Side-chain preferences of a minibinder against a DUF4156 domain

A tyrosine on a strand of the DUF4156 domain-containing protein from a Burkholderiaceae bacterium marked the site examined here. The starting 94-residue minibinder laid an acidic segment along that strand, while its helices met neighbouring surfaces. All structures and binding outcomes were computational predictions, and none was measured.

Target sequence: MKKPTKLLLGLMCATPLVASAVTHYTVAHTRIHGQDVIIFPVSGKMKAVPSSDKEALVRGLTRCANSAGLSGRAVIAWPNHNGTVGAYGPKKVIPHFETINMNWVTQRVNKKLACD

Starting binder sequence: DLEREAASMSAESLLALLRKAMSDEKYSAKAFRIVFRAAIRRATSSSSSSAADDDDDDDDFDDLDNDDDDQAGGGAGADDFAFFQELLKIMSYN

Predicted complex (target, then binder):
Amino acid sequence: MKKPTKLLLGLMCATPLVASAVTHYTVAHTRIHGQDVIIFPVSGKMKAVPSSDKEALVRGLTRCANSAGLSGRAVIAWPNHNGTVGAYGPKKVIPHFETINMNWVTQRVNKKLACD
Amino acid sequence: DLEREAASMSAESLLALLRKAMSDEKYSAKAFRIVFRAAIRRATSSSSSSAADDDDDDDDFDDLDNDDDDQAGGGAGADDFAFFQELLKIMSYN
Repeated sequence: MKKPTKLLLGLMCATPLVASAVTHYTVAHTRIHGQDVIIFPVSGKMKAVPSSDKEALVRGLTRCANSAGLSGRAVIAWPNHNGTVGAYGPKKVIPHFETINMNWVTQRVNKKLACD
Repeated sequence: DLEREAASMSAESLLALLRKAMSDEKYSAKAFRIVFRAAIRRATSSSSSSAADDDDDDDDFDDLDNDDDDQAGGGAGADDFAFFQELLKIMSYN
């Protein structure tokens, strides 16, 4: 009498892993003045950050976004207390941010990005 | 003094401190910049080399806010994406 290993074991194909809490950030991937950009909406506290540290951040965000298949350069955008937008990124696109508010940015959010 | 403490903290402790600095309106601006720099160094510093063909050939990056800024040097490329992801979450809008 053989005990055929019942097929019950085949139900262990649970996908135990993809549920790991991968956090996605929503970004606006668009083109401004001929430059593809990935706009990261960030806290207004970023205004206090020195430009050199913002540059390091933006370079890291660019690598993350490019690794995820989004072409272009990262821009961080934050709300100022008077309703205007602060931004840091490629010099070519910065003047555009003088003309918008954070609503413009959030309405352009169209991609989800995970940096892992 | 704070610079040394931030540089020696565990990643978890540094992120917790940054989270407090981001949420506390009365947190000293000088202290905030020190903590944030330490976090950026962790997130972007690496023993691995930065890509030699990166795009730092752009004309200077520009900061729109024009309130002020301290053009302090800093920053090295490279990444620990797990730490970087948490940093981005902390500084995220909304």

Each step made substitutions in the binder and was compared with the parent sequence, the best design up to that point.

F61Y/Q85V was predicted to strengthen binding and became the parent sequence. The strand residue Y61 kept its ring against target V58, R73, Y88 and G89, trading E55 for P90. In the fourth helix, V85 retained a backbone hydrogen bond to target Y25 and exchanged T23 for C115. Neither substitution could be credited alone.

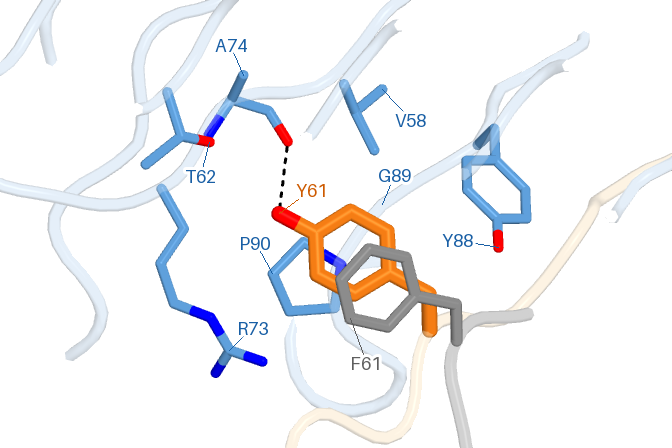
F61Y beside target V58, R73, Y88 and P90, with the old side chain gray, the new one orange and target residues blue. Each close-up shows one of several predicted models, with close polar atoms joined by dashes; the description keeps to bonds found in a majority of the models.

F32Y was predicted to weaken binding greatly. F32, in the third helix, had rested on target K45 and V49, but the tyrosine variant could not be placed with confidence. The added hydroxyl may have been too bulky or polar for this spot.

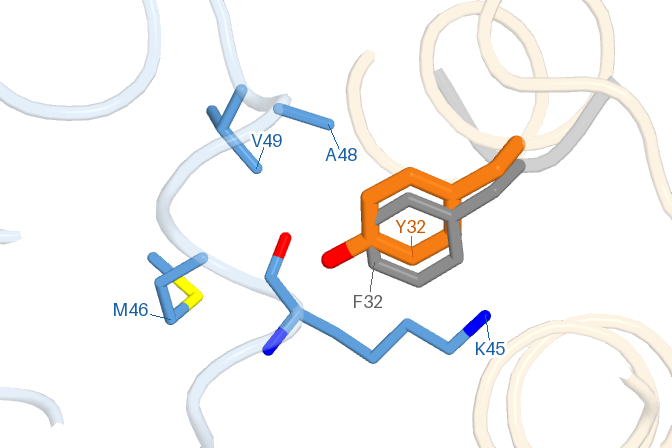
F32Y with target K45, M46, A48 and V49.

A76I/F81Y left the score essentially unchanged and was not retained. The loop residue I76 only grazed target A56, while Y81 in the fourth helix lay on target C115 and D116 as phenylalanine had. A hydroxyl seemed tolerable here.

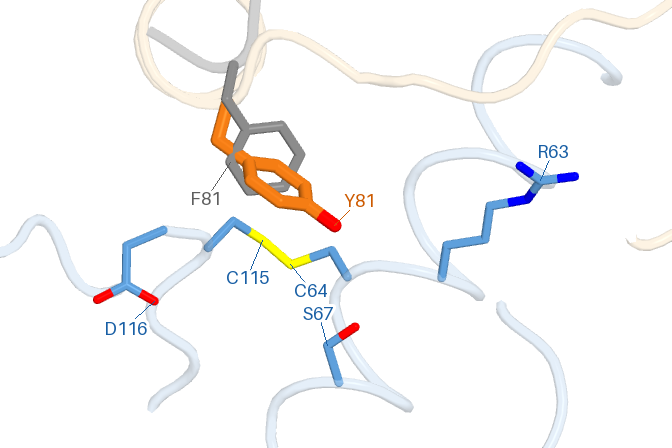
F81Y near target R63, C115 and D116.

R37H/Q71N was inferior by the score. In the third helix, H37 replaced a salt bridge to target D53 with a hydrogen bond, and loop position 71 lost a faint contact with target S52. Histidine is mostly uncharged at neutral pH, so lost charge pairing was a plausible cause.

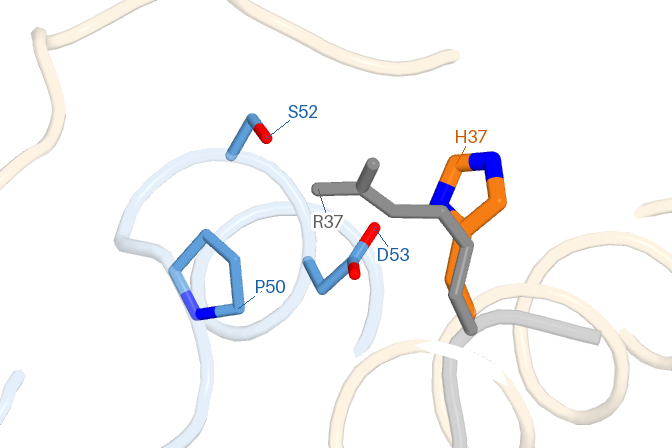
R37H with target P50, S52 and D53.

Y93N caused a large drop in predicted binding. Near the binder's C-terminus, Y93 had touched target P41, V42, P79, M102 and T106 and formed a backbone hydrogen bond with P41. Asparagine held no stable contact, suggesting that the large ring had anchored this tail.

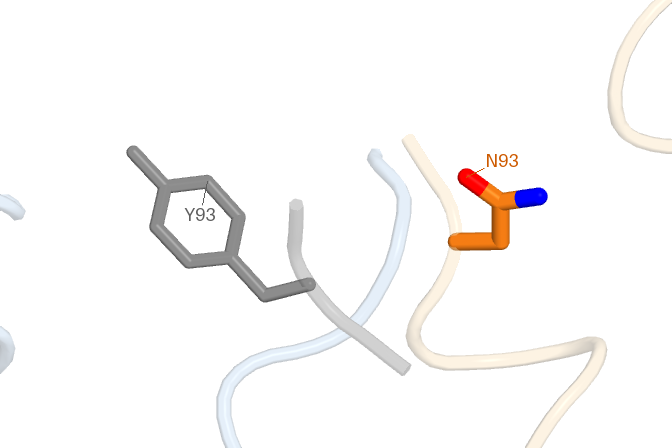
Y93N, with the old binder laid onto the new pose and no target residue near enough to draw.

D62E was superior by the score and was carried forward. Both acids, in the binder's strand, paired with the backbone of target G89 and lay against K91 and I94. Binder D65 gained a salt bridge to target K47, but the local contacts did not explain the improvement.

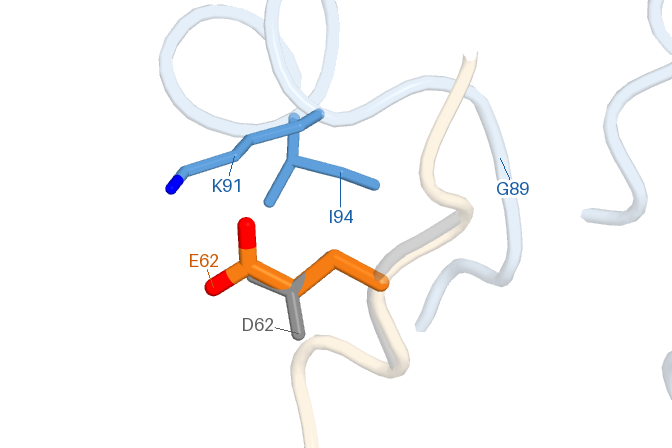
D62E beside target G89, K91 and I94.

R37Y/D69N was far inferior by the score. The parent's arginine had hydrogen-bonded to target S52 as well as bridging to D53, whereas tyrosine merely brushed D53. Loop position 69 also gave up a marginal contact with target P50, leaving the blame uncertain.

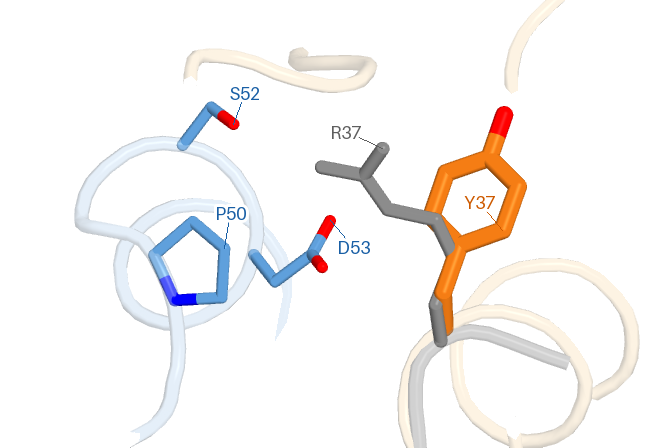
R37Y near target P50, S52 and D53.

R37V alone was predicted to weaken binding sharply, and no reliable pose emerged. Valine has neither the reach nor the charge to engage target S52 and D53. Together, the three replacements pointed to a need for a long, positive side chain.

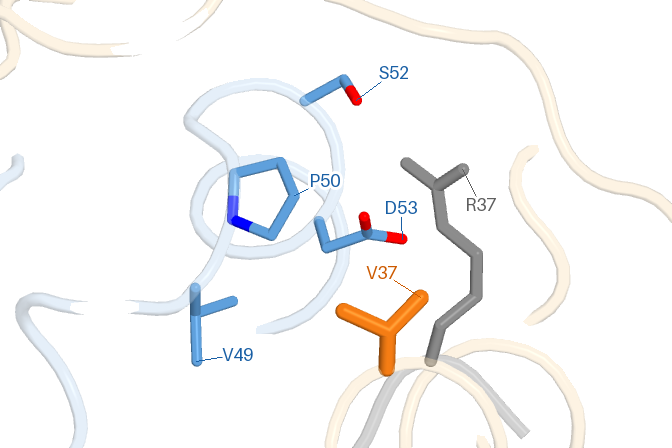
R37V with target V49, P50, S52 and D53.

With D63N, predicted binding fell steeply. The strand residue kept its contact with target Y88 but lost a salt bridge to K54 and a hydrogen bond to S51. Because asparagine is nearly the same shape as aspartate, the negative charge was probably what mattered.

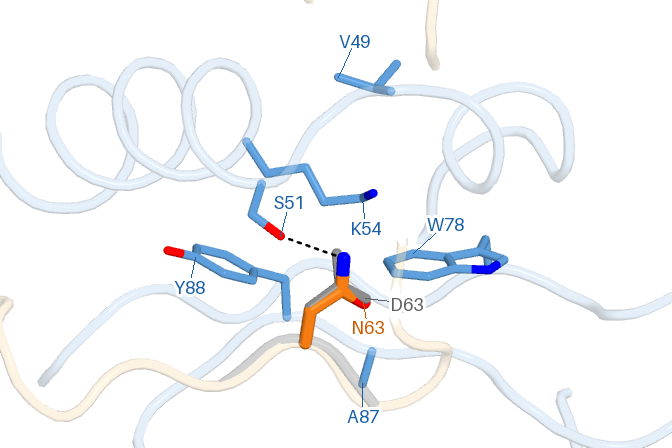
D63N among target S51, K54 and Y88.

R33E also scored far below the parent sequence. This third-helix arginine had lain across target A48 and P50, while glutamate reached only P50. Binder R37 lost its bond to target S52 too. Shorter reach or a new negative charge near target D53 could have been responsible.

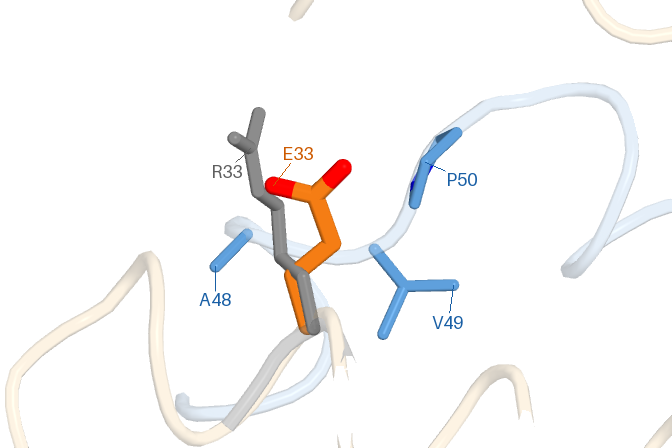
R33E beside target A48, V49 and P50.

M22L/E25Q was predicted to weaken binding. L22, in the second helix, kept the contact with target K45 and added S43, while loop position 25 lost its light touch on K45. Removing an acid near that lysine may have hurt, although the two effects were not separated.

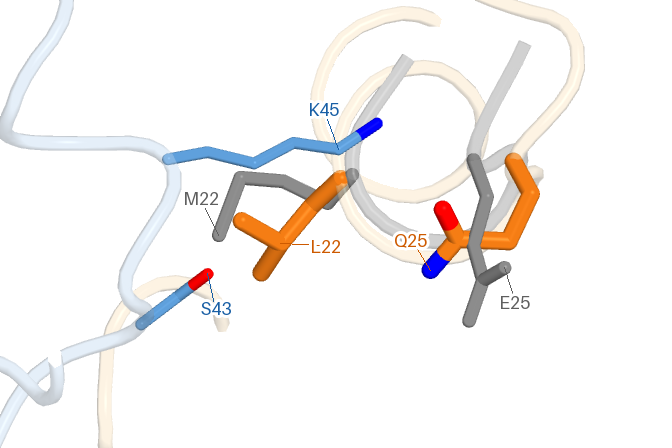
M22L/E25Q with target S43 and K45.

F32L was markedly inferior by the score. Leucine still touched target K45 but no longer V49, and backbone hydrogen bonds from binder A21 and D24 to K45 disappeared. Given the tyrosine result, the position appeared to need both the size and the nonpolar edge of phenylalanine.

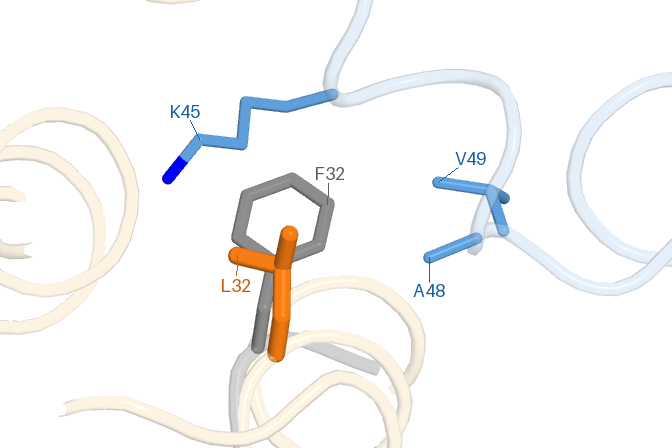
F32L against target K45, A48 and V49.

T44Y/D60L lowered predicted binding. Of these loop residues, Y44 turned a glancing contact with target A56 into packing and a hydrogen bond to its backbone, and L60 preserved the backbone pairing with target K91. Binder I40, however, lost target D53 and A56, so the tyrosine may have displaced existing packing; an acid had also been removed near K91.

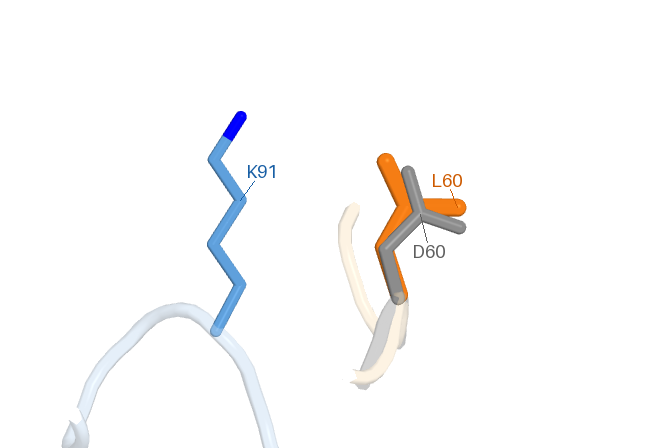
D60L next to target K91.

D24F was inferior to the parent sequence by the score. The loop's backbone hydrogen bond to target K45 gave way to a slight touch. An acid may have suited the lysine's surroundings better than an aromatic ring, or better supported the loop's shape.

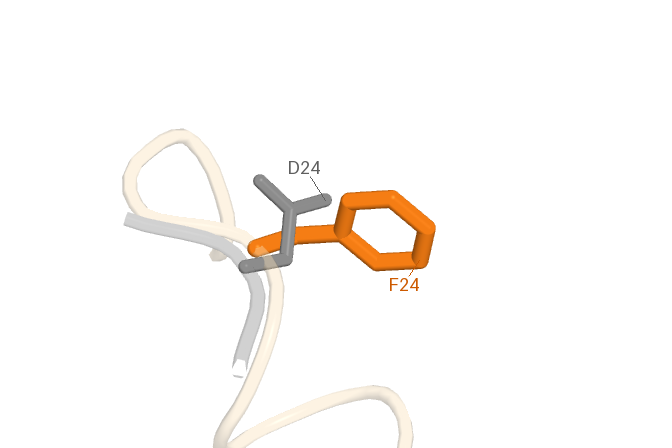
D24F, with no target residue close enough to be shown.

D56V/M91I was predicted to strengthen binding and was adopted as the parent sequence. Loop position 56 made no consistent contact before or after. In the fourth helix, I91 kept the backbone hydrogen bond to target S43 and settled against V42, M46 and L57, contacts the parent's methionine lacked. This nonpolar packing was the likelier explanation, though it was not isolated.

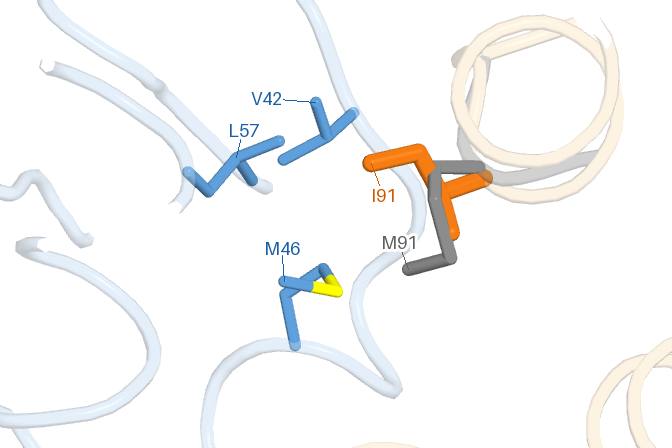
M91I among target V42, M46 and L57.

M22D/S49A made little difference to predicted binding and was set aside. D22 traded packing on target K45 for a hydrogen bond to S43, and loop position 49 remained out of steady contact. Binder D24 lost its bond to K45 without a net cost, suggesting that this bond was not essential.

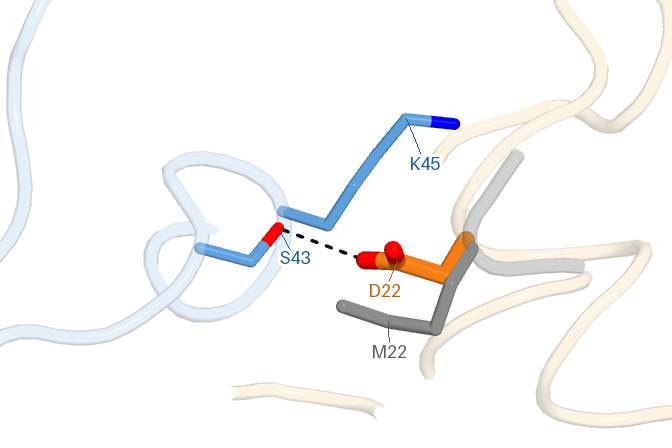
M22D near target S43 and K45.

F84A was predicted to weaken binding. From the fourth helix, the ring had covered target L57, G60 and L61, none of which alanine engaged. Glycine leaves a hollow on a helix surface that a large side chain can fill, and the substitution probably left it open.

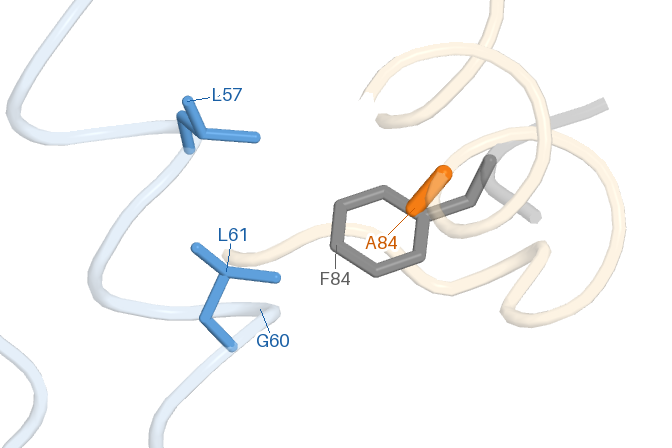
F84A opposite target L57, G60 and L61.

The best design overall combined D56V, F61Y, D62E, Q85V and M91I. It was far superior to the starting binder by the score, and its interface was predicted with confidence.

Final binder sequence: DLEREAASMSAESLLALLRKAMSDEKYSAKAFRIVFRAAIRRATSSSSSSAADDDVDDDDYEDLDNDDDDQAGGGAGADDFAFFVELLKIISYN

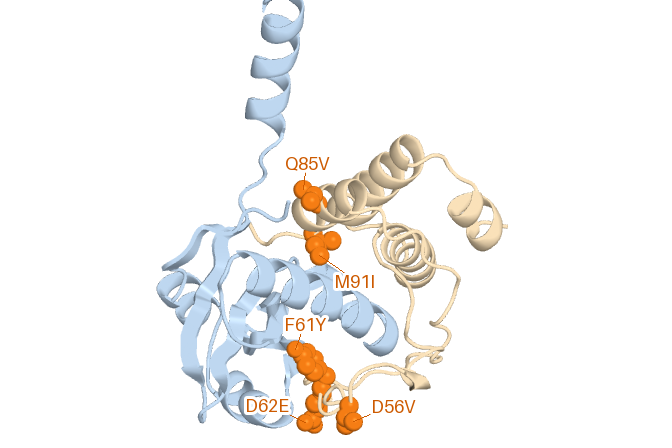
The final complex, with the target pale blue, the binder pale orange and side chains that differ from the start as orange spheres.

The predictions favored a binder combining fitted nonpolar groups with specific charge pairs. The clearest nonpolar needs were F32 on target K45 and V49, Y93 against target P41, V42, P79, M102 and T106, and F84 over target L57, G60 and L61. The preferred charged residues were R37 for target D53, D63 for target K54, and R33 along target A48 and P50. Tyrosine at binder position 61, valine at 85 and isoleucine at 91 were favored only within paired substitutions, and glutamate at 62 for no evident reason. Binder positions 22 and 81 appeared more permissive.

By these predictions, a designer should avoid shrinking the aromatic anchors, adding a hydroxyl at binder position 32, neutralizing R37 or D63, reversing the charge at 33, or replacing D24 with an aromatic residue.